Scientist: A tryptophan sits on a strand at this site, with a phenylalanine and several acidic loops also facing the binder. The target is a bacterial SRPBCC family protein: MEKIKIEAHINVRVESIWNAYNSAEDIMQWNHASDNWHCTSSINDLRIGGKFKNRMEAKDGSMGFDFEGTYTNLEPFKKIAYVMPDGRHVSINFESKKSATDIIVIFDAESENPIGMQRDGWQAILNNFKSYVEKTYANTQTGQSL

The starting design is a helical minibinder of 86 residues: RPLTEAERAAEIFRNMMLYRYWKRARRRAKSPEEREALDRAKADLRRRRLGDFDAQLALFKKYLDEDDYRLFRELLESMRRAARRR

Computed backbone of the complex, before any changes:
Amino acid sequence: MEKIKIEAHINVRVESIWNAYNSAEDIMQWNHASDNWHCTSSINDLRIGGKFKNRMEAKDGSMGFDFEGTYTNLEPFKKIAYVMPDGRHVSINFESKKSATDIIVIFDAESENPIGMQRDGWQAILNNFKSYVEKTYANTQTGQSL
Amino acid sequence: RPLTEAERAAEIFRNMMLYRYWKRARRRAKSPEEREALDRAKADLRRRRLGDFDAQLALFKKYLDEDDYRLFRELLESMRRAARRR
Repeated sequence: MEKIKIEAHINVRVESIWNAYNSAEDIMQWNHASDNWHCTSSINDLRIGGKFKNRMEAKDGSMGFDFEGTYTNLEPFKKIAYVMPDGRHVSINFESKKSATDIIVIFDAESENPIGMQRDGWQAILNNFKSYVEKTYANTQTGQSL
Repeated sequence: RPLTEAERAAEIFRNMMLYRYWKRARRRAKSPEEREALDRAKADLRRRRLGDFDAQLALFKKYLDEDDYRLFRELLESMRRAARRR
């Protein structure tokens, strides 16, 4: 199965990134690729073997679906891995850069749609996460490393 | 016949990407007539009315940069393949 890589450099410290990535309240704010969709509920059992389920709906009510997975690895502030119901794997790596964080997501491609289109769509969600956290945590302490 | 879970997910994703490329093209349109043409094309594509594939590609090419146009072409080809499998 072909793998797709997306990435972002986010000017927010990793502790805040981890919280925003995994908190149901935050997920419902950032988890969409475009403004005509929203996440209307999120359940996140953040443990190995635990499940997450995000209800995605078009704002006009025309369609919706559940995005879900089962966690296969969790390293706080460093790594998340999960498997989707169709067997596709996703890994997310967080690398702390002092007051910023580099995120790398690698996921198995599905066979229905072109690779480039899938990359563009997943990157858009990650970009929206970046915008959300940089706005929401703009007052994050600029802590001095001694 | 009903779509499988995977086919349904792929159709939803295609609709999401159609909206994204339409929105990018629409921002570059300079007149109400141009925006109306794009809106009509989006509606037709969402309904999978693919009968004038070349005309739809030519319309969007005017308003998308090279990379976005390539992705839009791939999107339409994906819609066409999915329609044939049904």

How do they meet?

Colleague: Binder helix 1 lies against that tryptophan, W37, and the target's F65 and M117, while helix 4 covers the stretch around target P114. All structures and binding verdicts here come from computation rather than measurement.

Scientist: Each step builds on the baseline, the best design so far. Would Y19→H + R84→A loosen the binder's grip?

Colleague: No, its predicted grip tightens, making this the baseline. Histidine keeps the tyrosine's hydrogen bond to target D35 and adds one to N36. Binder position 84 has no lasting contact, so H19 is the likelier cause, though neither swap is isolated.

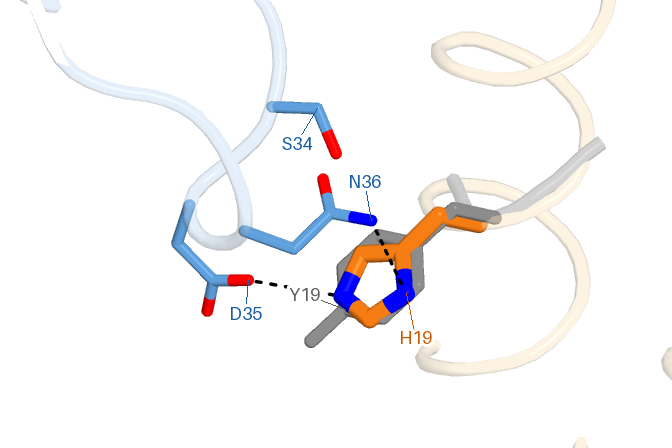
Y19→H beside target S34, D35 and N36, with the old side chain gray, the new one orange and target residues blue. Throughout, dashed lines are the polar contacts of just the one model drawn; the description keeps to bonds found in a majority of the models.

Scientist: Is H19→Y + W22→Y + R49→K + E74→D better, worse or a tie?

Colleague: Far worse, with no reliable binding arrangement predicted. Binder W22 and R49 lie outside the interface, while E74 rests on target P114. The starting design accommodates Y19, so shortening E74 is a suspect.

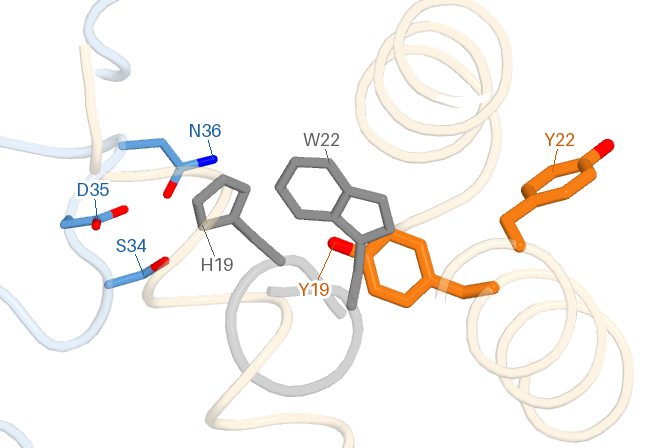
H19→Y + W22→Y overlaid on the earlier pose, near target S34, D35 and N36.

Scientist: Would it bind better or worse after E7→K + A10→P + R14→L + S78→R?

Colleague: Much worse, by prediction. Leucine touches target M117 but gives up R14's hydrogen bond to target N113. Binder P10 and R78 retain their predecessors' contacts, though proline may strain helix 1.

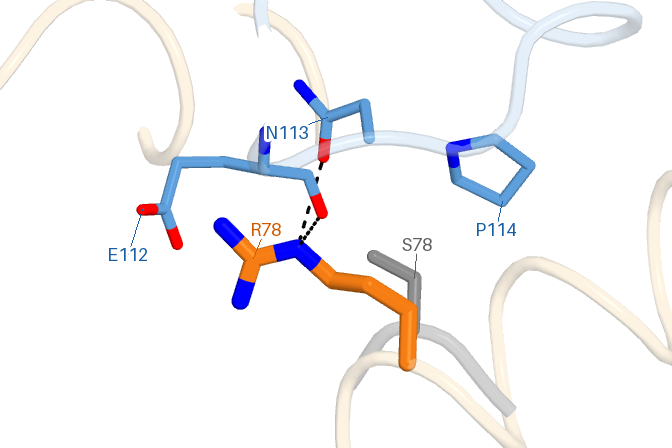
S78→R beside target E112, N113 and P114.

Scientist: Would F13→T + H19→L + E74→Q + R85→K cost it grip?

Colleague: Yes, the modelled loss is large, and the binder's placement becomes uncertain. Threonine probably cannot fill F13's space against target M117, Q118 and G121. Leucine also lacks H19's hydrogen-bonding groups, so the blame may be shared.

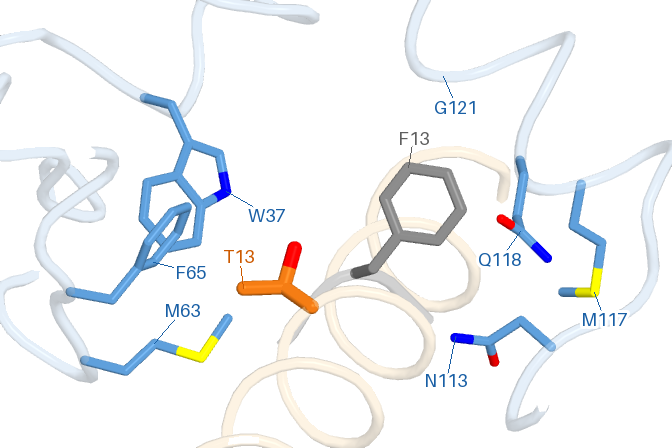
F13→T amid target residues including W37, F65, M117, Q118 and G121.

Scientist: How would you label E7→V + R20→M + R46→A + S78→K?

Colleague: Worse in the predictions. Binder R20's hydrogen bond to the target's A33 backbone goes, as do R46's links to target D60 and S62, and S78's bond to target N113. That thinner polar network plausibly explains the drop.

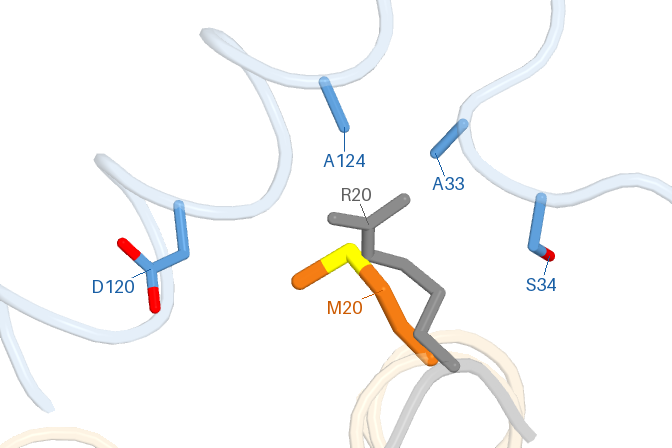
R20→M near target A33, S34, D120 and A124.

Scientist: Does binding improve or decline with E7→G + M17→K?

Colleague: It is predicted to decline sharply, leaving no dependable fit. Binder M17 nestles against target M117, D120 and G121. Lysine may be costly to bury there despite the nearby aspartate, and glycine may weaken the helix.

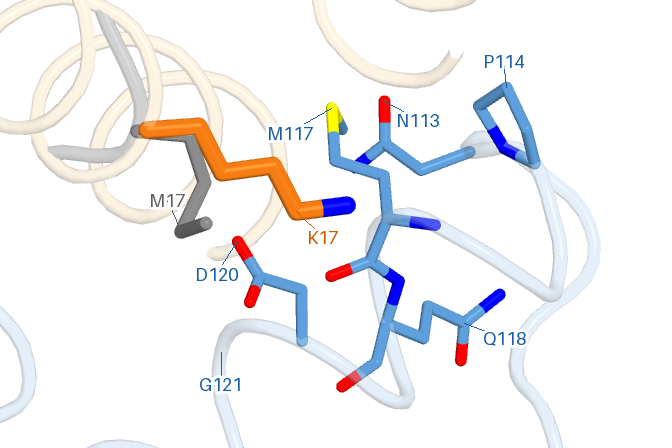
M17→K superimposed on the earlier pose, by target M117, D120 and G121.

Scientist: Would its hold weaken with M17→K + L75→E?

Colleague: Yes, greatly in the model, which cannot place it reliably. Binder M17 and L75 both lean on target M117, so these swaps probably put charges where that methionine favors nonpolar neighbors.

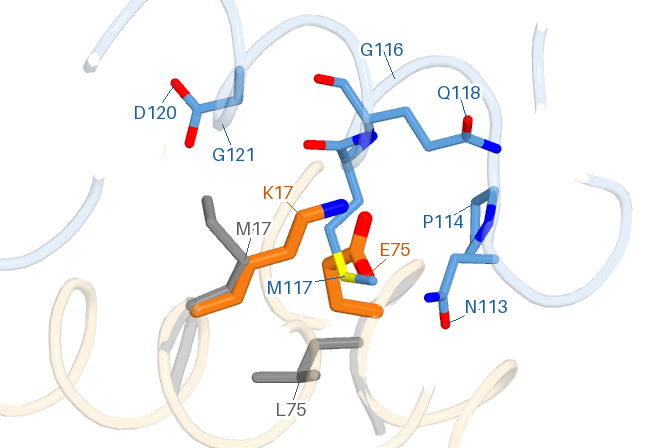
M17→K + L75→E overlaid on the earlier pose, around target P114, M117 and D120.

Scientist: Better, worse or level for E7→L + Y21→H?

Colleague: A predicted tie, so the baseline stays. Leucine replaces a like-charge encounter with target E112 by packing against it, while histidine loses Y21's hydrogen bond to target D120. The effects may cancel, or both may be small.

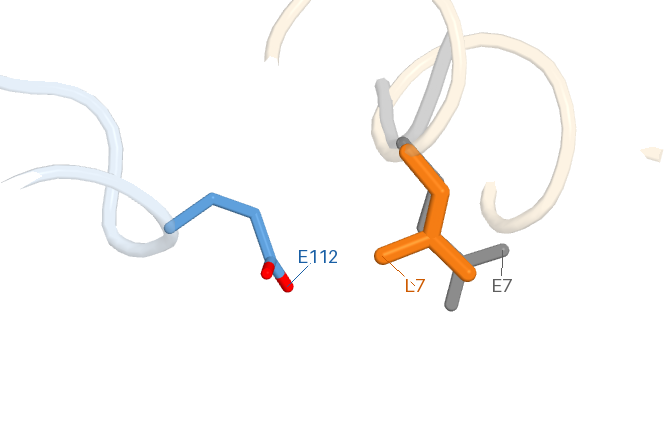
E7→L next to target E112.

Scientist: Would R14→M + E74→W bind more or less tightly?

Colleague: Far less, the prediction says, with no trustworthy complex. Methionine cannot replace R14's hydrogen bond to target N113, and tryptophan may be too bulky for E74's spot against target P114.

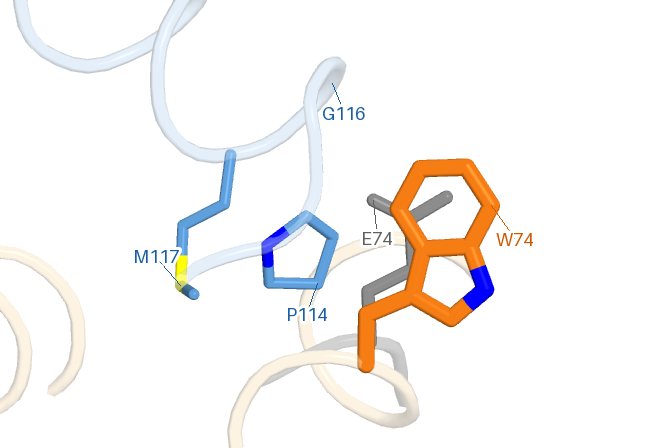
E74→W beside target P114, G116 and M117.

Scientist: Does the grip slacken with R20→Y + E74→A?

Colleague: Yes, a steep loss is computed, and the fit is unresolved. Tyrosine may not reproduce arginine's reach to the target's A33 backbone, and alanine offers less surface to target P114.

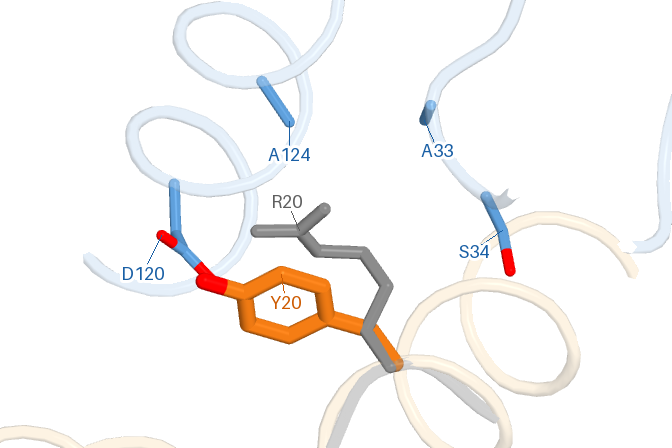
R20→Y laid over the earlier pose, near target A33, S34, D120 and A124.

Scientist: What is the verdict on A9→I + N15→D + M16→Q + K23→E?

Colleague: About even in predicted binding, so it isn't adopted. Binder I9 and D15 gain packing on target F65 and M63 respectively, while Q16 keeps only target W37. Position 23 turns a salt bridge with target D35 into a like-charge pairing, perhaps offsetting any gains.

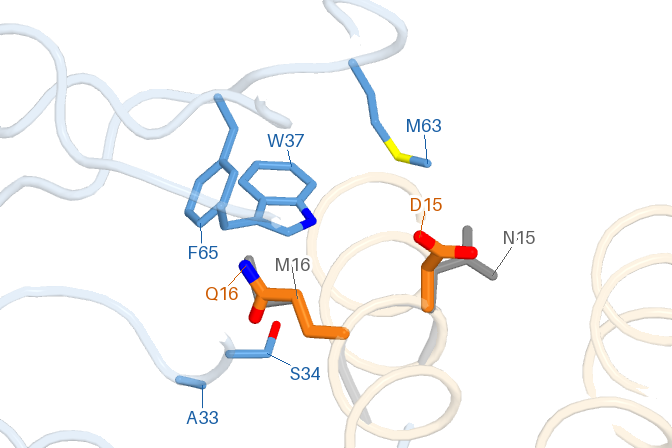
M16→Q + N15→D near target A33, S34, W37, M63 and F65.

Scientist: Stronger or weaker after R20→G + K23→R + E74→M + L75→D?

Colleague: Much weaker is the expectation, with no clear docking position. Glycine removes the arginine that reaches target A33 and S34, and aspartate brings charge to L75's nonpolar contact with target M117. Either could hurt, as could replacing E74.

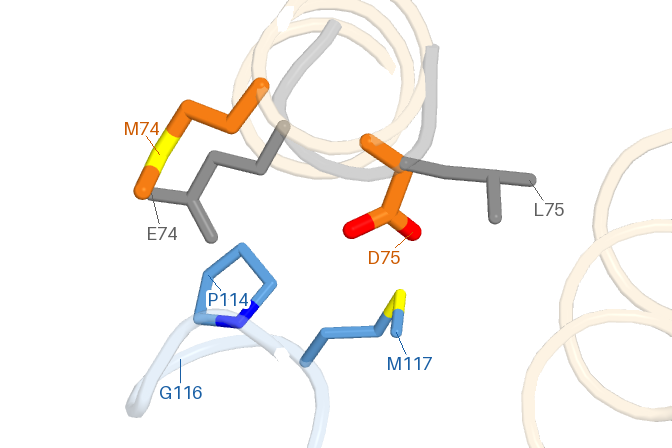
L75→D + E74→M superimposed on the earlier pose, by target P114, G116 and M117.

Scientist: Would M16→L + R20→K loosen its hold?

Colleague: Yes, the predicted hold is far looser. Leucine keeps target W37 but loses S34 and F65. Lysine forms a salt bridge with target D120 and touches A124, yet leaves A33 and S34. Both conservative swaps release the same target loop, which suggests that loop matters.

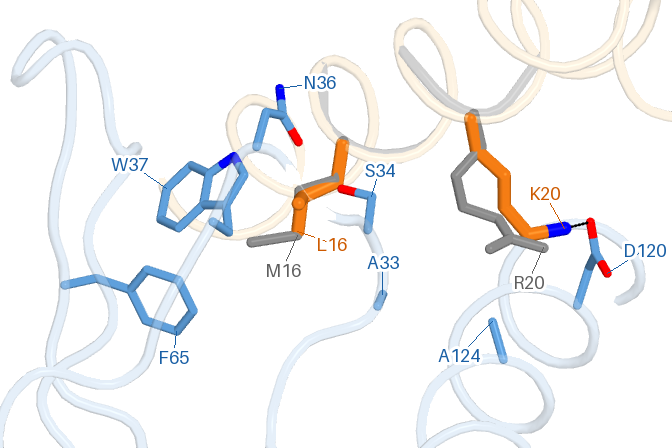
M16→L + R20→K among target A33, S34, W37, F65, D120 and A124.

Scientist: Which label fits E7→S + F13→W + K23→M + L71→M?

Colleague: Far worse, as modelled. Tryptophan trades F13's contacts with target M117 and Q118 for A33, W122 and I125, and K23's salt bridge to target D35 disappears. New polar links to target E112 apparently don't compensate.

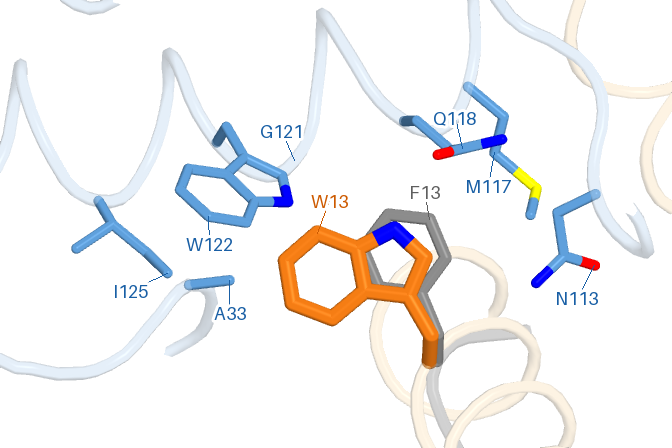
F13→W amid target A33, M117, Q118, G121, W122 and I125.

Scientist: Would it bind better or worse after A6→R + I12→A + N15→D + M16→Q?

Colleague: Better, by prediction, and this becomes the baseline. Binder N15 only grazes target M63, whereas D15 hydrogen-bonds to target N36 and W37. Q16 gives up target F65 but bonds to the A33 backbone, and binder R6 settles against target E112. Since D15 and Q16 also appear in a tied step, context seems to matter: the smaller A12, still touching target W37 and F65, may make room, or keeping K23 may help.

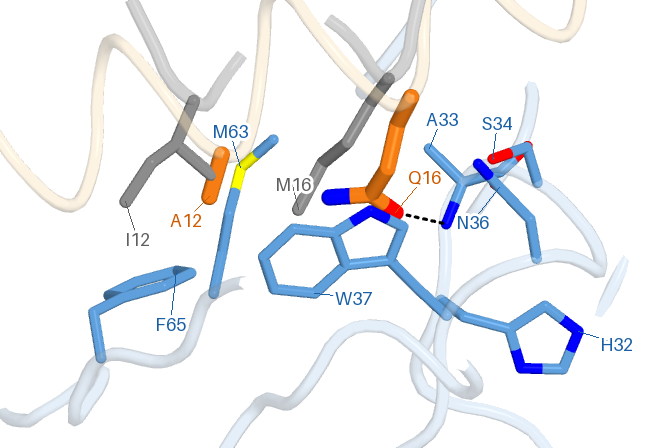
M16→Q + I12→A beside target A33, S34, N36, W37 and F65.

Scientist: Would it lose grip with A9→F + M17→V?

Colleague: Yes, its predicted grip loosens. Phenylalanine adds target F67 to the F65 contact, but valine keeps only target M117, losing D120 and G121. Binder F13 also loses packing, and R20 its bond to target A33. Short, branched valine may seat the helix less well.

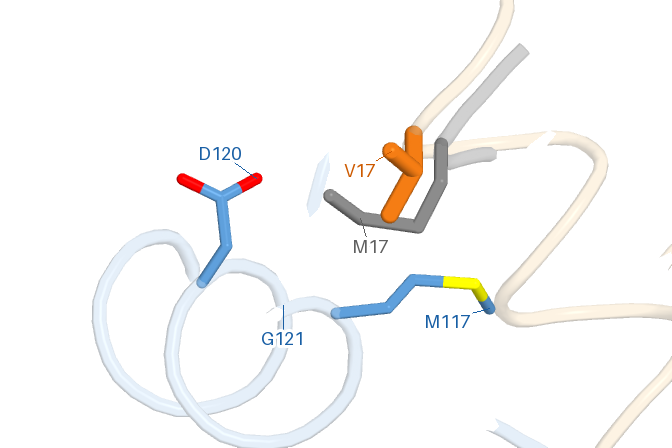
M17→V against target M117, D120 and G121.

Scientist: Which design comes out best overall?

Colleague: The one carrying A6→R + I12→A + N15→D + M16→Q + Y19→H + R84→A. It is predicted to bind better than the start, with a confidently modelled interface: RPLTERERAAEAFRDQMLHRYWKRARRRAKSPEEREALDRAKADLRRRRLGDFDAQLALFKKYLDEDDYRLFRELLESMRRAAARR

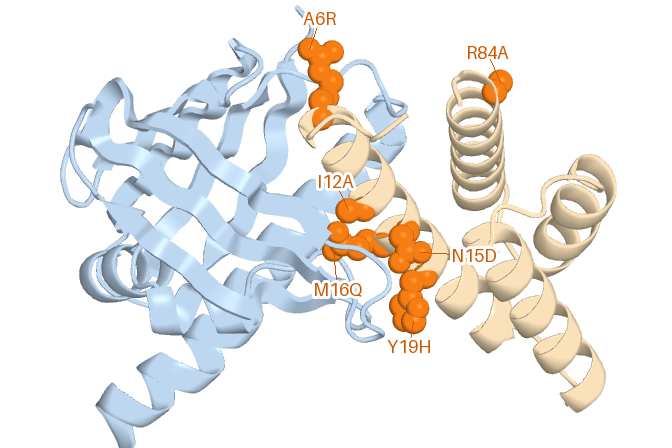
The final complex, with the target pale blue, the binder pale orange and side chains changed from the start as orange spheres.

Scientist: So what does this target want from a binder?

Colleague: The predictions favor a nonpolar center, with binder F13, M17 and L75 around target M117. Beside it they favor hydrogen-bonding side chains along the target stretch from A33 to W37: binder D15, Q16, H19 and R20, with a small A12 alongside. At the edges, binder K23 pairs with target D35, R14 and S78 bond to target N113, and E74 rests on target P114.

They disfavor charge at binder positions 17 and 75, resizing F13, and nonpolar replacements for R14. Every variant replacing R20 or E74 also fares worse, even with a similar side chain. Because the swaps always come in groups, each preference is an inference, but together they point to keeping the nonpolar center intact while adding hydrogen bonds around target W37.